Student: The target is the DNA-binding transcriptional regulator Cro, with this sequence: MSQTSTFQSLVGYFGTQIKTAELLKVDQATVSGWVRGKHGMSPAVALRAQKLTGGAFTAAQLCPSVFTEPPLDEVASQ

The starting antibody Fv is: VH: EVHLVESGGALVKPGGSLKLSCAASGFTFSRHSMSWVRQTPDKRLEWVATIYWYNGDTYYPDSVKGQFTISRDNAKNTLYLQMSSLKSEDTAMYYCSIFRNSPVTYWGQGTSVTVSS VL: DVLMTQTPLSLPVSLGDQASISCKSSQSLLYPNNNENLEWYLQKPGQSPKLLVYKVSNRASGVPDRFSGSGSGTDFTLKISRVEAEDLGTYYCFQKLGNKSAFGGGTKLEIK

What is the site like?

Tutor: Numbering sequentially along each chain, it includes the target's helical residues S9, Y13, L47, Q50, A59, Q61, F67 and L72, and its loop residues M1, G54 through T58, and T68 through P70. Every structure and binding change here is a computational prediction, not an observation. The starting Fv is the parent sequence until a mutant improves on it, and it has no reliably predicted pose.

Student: What happens with D to K at position 57 of VH?

Tutor: The mutant is a poorer predicted binder. The swap reverses a charge in CDR-H2, but neither version docks convincingly, so contacts cannot explain the result. D57 stays.

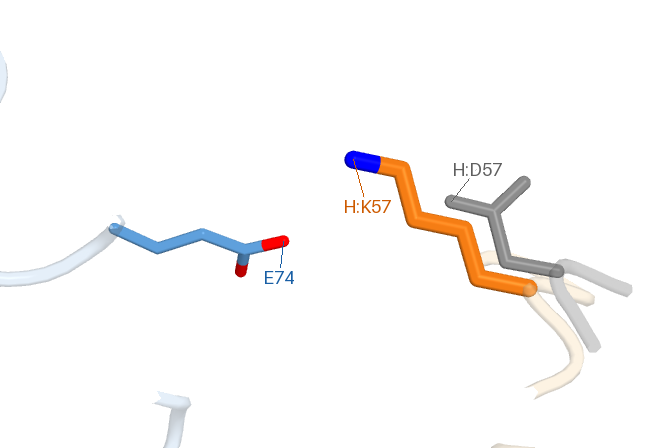
D to K at VH position 57 near target E74, with the old side chain in gray, the new one in orange and target residues in blue. Here and below, any dashes link polar atoms that lie close in one sampled model; the text goes by what most predictions agree on, which may be fewer bonds.

Student: And F to I at position 27 of VH?

Tutor: It is expected to be a weaker binder. A branched side chain replaces an aromatic ring in CDR-H1, with the pose still uncertain. We keep F27.

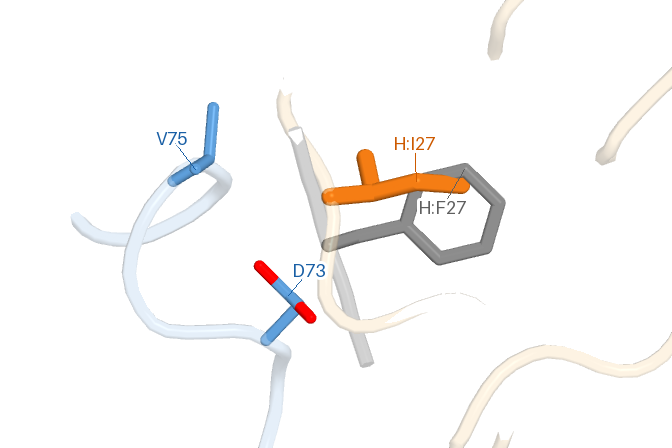
F to I at VH position 27, with target D73 and V75.

Student: How about G to S at position 98 of VL?

Tutor: Predicted binding is about the same. Adding a small polar side chain to CDR-L3 leaves the docking unresolved, and the swap is set aside.

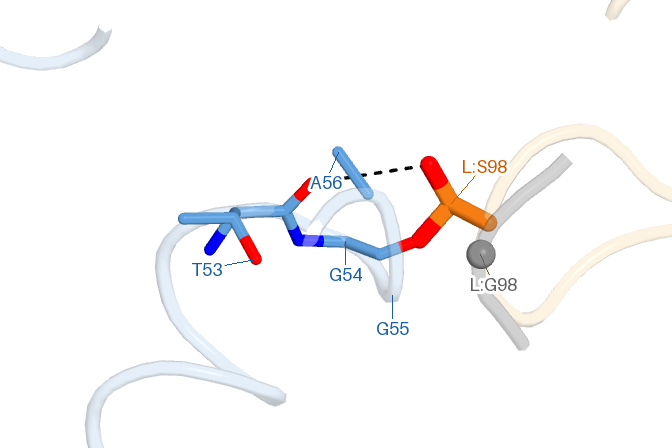
G to S at VL position 98, beside target T53 through A56.

Student: What about F to L at position 27 of VH?

Tutor: This is a poorer predicted binder than the parent sequence. Like isoleucine, leucine is hydrophobic but lacks the ring. Ring shape may matter, though there is no dependable pose to show how.

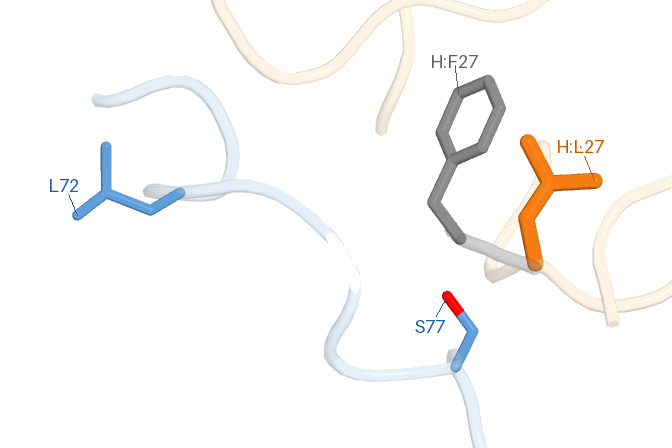
F to L at VH position 27, with target L72 and S77.

Student: What does N to H at position 33 of VL do?

Tutor: It is predicted to stabilize the complex, and the mutant becomes the parent sequence. A credible pose now appears, with H33 in CDR-L1 resting against target M1 and hydrogen bonding to target Q61. Histidine keeps asparagine's capacity for hydrogen bonds and adds a flat ring, which may suit this partly polar surface.

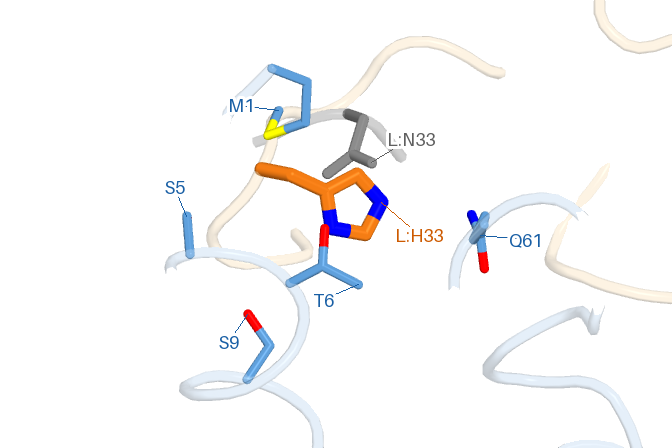
N to H at VL position 33, among target M1, S9 and Q61.

Student: And N to F at position 99 of VL?

Tutor: The mutant is expected to be a much stronger binder, so we carry it forward. N99 in CDR-L3 touches target G55 and shares a backbone-to-backbone hydrogen bond with it. F99 keeps that bond and lays its ring against target Q50 and T58, presumably covering the nonpolar parts of these polar residues. VH Y52, VH Y59 and VL L97 also gain packing, although VH H32 and VH Y54 lose hydrogen bonds.

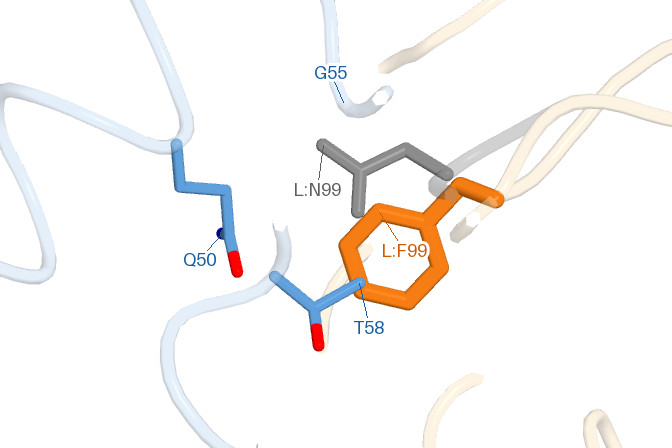
N to F at VL position 99, with target Q50, G55 and T58.

Student: How does G to Q at position 26 of VH fare?

Tutor: It is predicted to destabilize the complex and is dropped. G26 in CDR-H1 has no lasting contact with the target, and Q26 only grazes target A76. Meanwhile VH Y59, VL N35 and VL L97 each lose a contact. Perhaps the loop relies on glycine's backbone freedom.

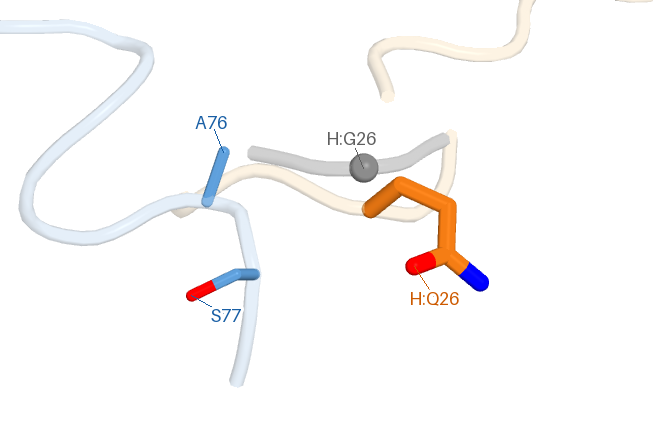
G to Q at VH position 26, near target A76 and S77.

Student: What about F to I at position 27 of VH in the current parent sequence?

Tutor: It is again a poorer predicted binder, so F27 stays. This time we can see that F27 lies against target L72, while I27 hardly reaches it. VH N101 and V104 pick up contact with that leucine, but VH R100 loses it. The ring's greater reach could explain why both aliphatic replacements fall short.

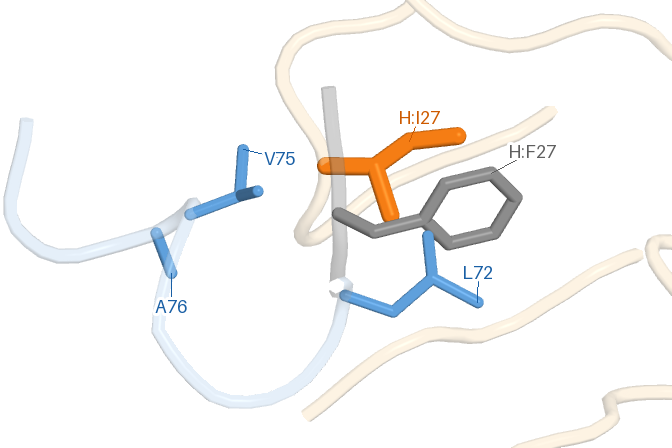
F to I at VH position 27, with target L72, V75 and A76.

Student: And F to Q at position 99 of VL?

Tutor: The swap is predicted to destabilize the complex greatly and is discarded. With F99 against target Q50 and T58 there is a defined pose, and with Q99 there is none to trust. A flexible amide apparently cannot stand in for the broad hydrophobic ring.

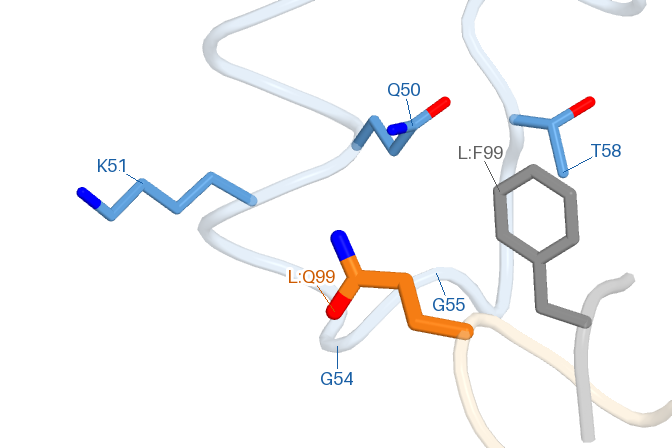
F to Q at VL position 99, with target Q50, G55 and T58.

Student: What follows from R to Q at position 31 of VH?

Tutor: Predicted binding hardly changes, and the parent sequence stands. Both side chains contact target P70 from CDR-H1, which suggests that this contact needs no positive charge.

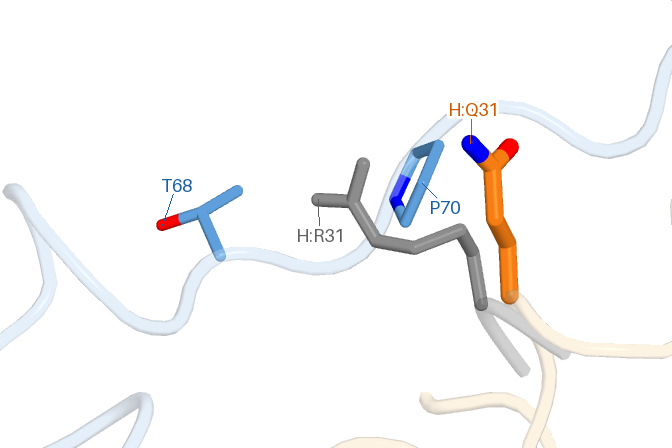
R to Q at VH position 31, with target T68 and P70.

Student: How about Y to T at position 59 of VH?

Tutor: That mutant is a far poorer predicted binder, so we keep Y59. From CDR-H2, the tyrosine hydrogen bonds to target Q50 and covers target G54 and G55, whose lack of side chains lets a ring approach the backbone. T59 holds no contact, probably because it is too short despite its hydroxyl. VL P32 and H33 lose hydrogen bonds too.

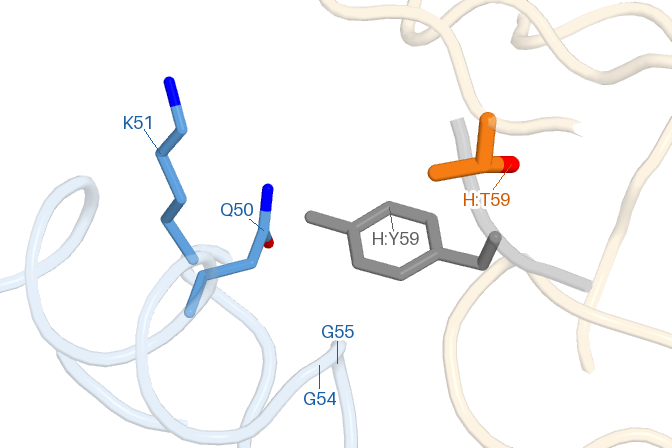
Y to T at VH position 59, with target Q50, G54 and G55.

Student: What does Y to F at position 52 of VH do?

Tutor: The mutant is expected to be a stronger binder and becomes the parent sequence. Y52 in CDR-H2 touches just target Q50, whereas F52 nestles against target L47, Q50, A59 and F67. Removing the hydroxyl probably lets the ring settle into this mostly hydrophobic patch without burying a polar group. VH H32 also gains a hydrogen bond to target E69.

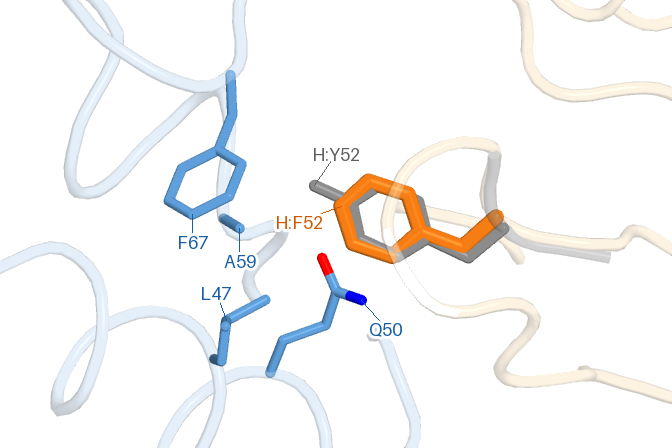
Y to F at VH position 52, among target L47, Q50, A59 and F67.

Student: And F to N at position 99 of VL, restoring the starting residue?

Tutor: It is expected to be a much weaker binder, and F99 stays. N99 retains the backbone bond to target G55 but gives up the packing against target Q50 and T58. VH F52 also loses target L47 and Q50, and new hydrogen bonds from VH Y54 and VL H33 do not compensate. Since both rings touch target Q50, F99 may help seat F52.

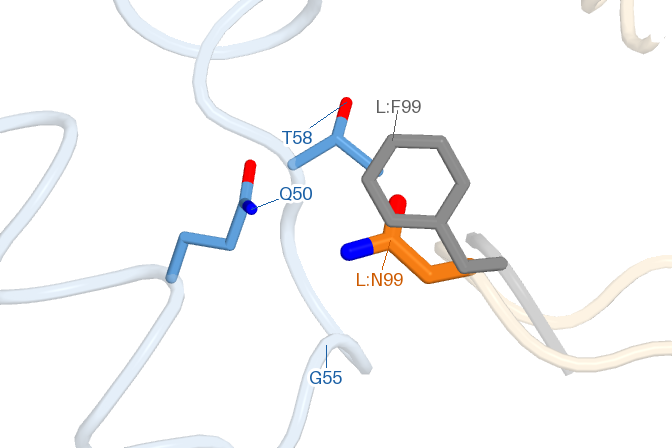
F to N at VL position 99, with target Q50, G55 and T58.

Student: What about R to L at position 100 of VH?

Tutor: It is about as good a predicted binder as the parent sequence, and is not adopted. R100 in CDR-H3 leans on target L72, while L100, although hydrophobic, makes no persistent contact. A new hydrogen bond from VH N101 to target E69 may offset the loss.

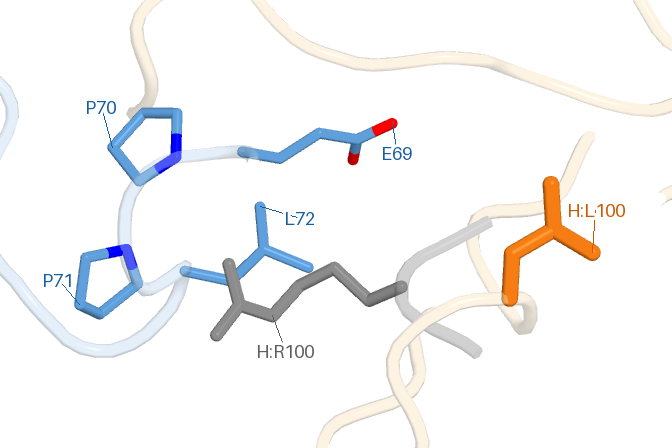
R to L at VH position 100, with target E69 through L72.

Student: How does S to A at position 33 of VH turn out?

Tutor: It is predicted to destabilize the complex, so S33 stays. This CDR-H1 serine hydrogen bonds to target E69 through both backbone and side chain. A33 only brushes the glutamate, and VH H32 loses its bond to it as well. The hydroxyl seems to help hold the carboxylate in place, and new backbone bonds elsewhere do not make up for it.

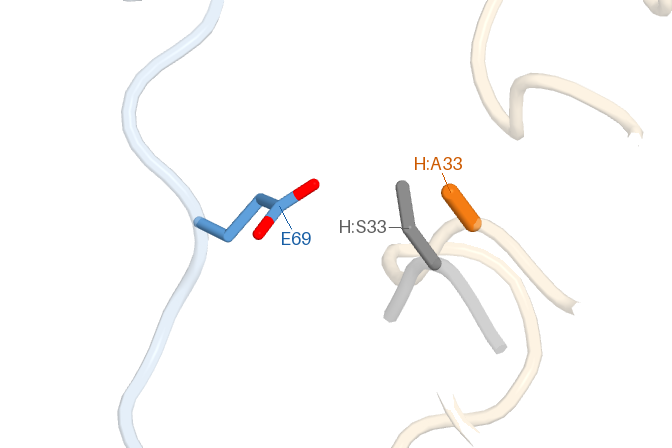
S to A at VH position 33, with target E69.

Student: And Y to L at position 59 of VH?

Tutor: The mutant is a far poorer predicted binder and is not kept. Y59 bonds to target Q50 and packs across it and target G54 and G55, but with L59 the pose becomes unreliable. Neither threonine's hydroxyl nor leucine's hydrophobic bulk suffices. Tyrosine probably works by combining a flat ring with a distant hydroxyl, though these swaps do not separate the two.

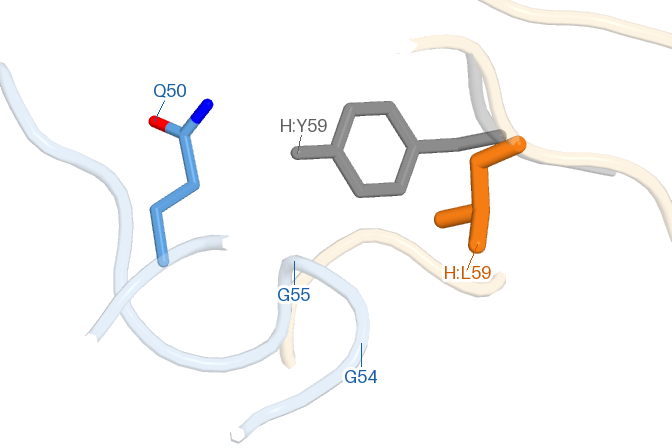
Y to L at VH position 59, overlaid on the parent sequence's pose, with target Q50, G54 and G55.

Student: Which design comes out best overall?

Tutor: The one carrying N to H at position 33 of VL, N to F at position 99 of VL and Y to F at position 52 of VH. It is a far better predicted binder than the start, with a confidently modelled interface.

Its sequence is: VH: EVHLVESGGALVKPGGSLKLSCAASGFTFSRHSMSWVRQTPDKRLEWVATIFWYNGDTYYPDSVKGQFTISRDNAKNTLYLQMSSLKSEDTAMYYCSIFRNSPVTYWGQGTSVTVSS VL: DVLMTQTPLSLPVSLGDQASISCKSSQSLLYPHNNENLEWYLQKPGQSPKLLVYKVSNRASGVPDRFSGSGSGTDFTLKISRVEAEDLGTYYCFQKLGFKSAFGGGTKLEIK

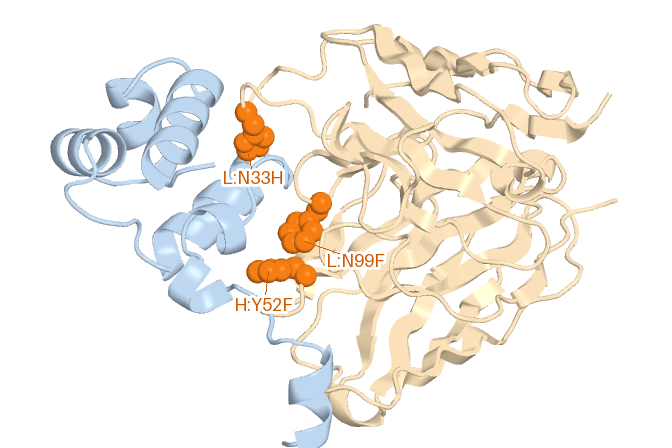
The whole complex, with the target in pale blue, the binder in pale orange and the side chains changed from the start as orange spheres.

Student: So what does this target want from a binder?

Tutor: The predictions favor aromatic rings gathered around target Q50: phenylalanine at VL 99 against Q50 and T58, tyrosine at VH 59 over the target's glycine pair, and phenylalanine at VH 52 in the hydrophobic patch with target L47 and F67.

They also favor a small hydrogen bond donor, serine, at VH 33 for target E69, and phenylalanine at VH 27 for target L72. Histidine suits VL 33, where in the best design it touches target M1 and F57 and bonds to the backbone of target A56. VH 31 and VH 100 tolerate the uncharged replacements tried.

The predictions argue against amides at VL 99, short or aliphatic substitutes for the rings at VH 59 and VH 27, a hydroxyl on the ring at VH 52, and alanine at VH 33. Glutamine at VH 26 is also disfavored, as is lysine at VH 57, though that was assessed only without a reliable pose.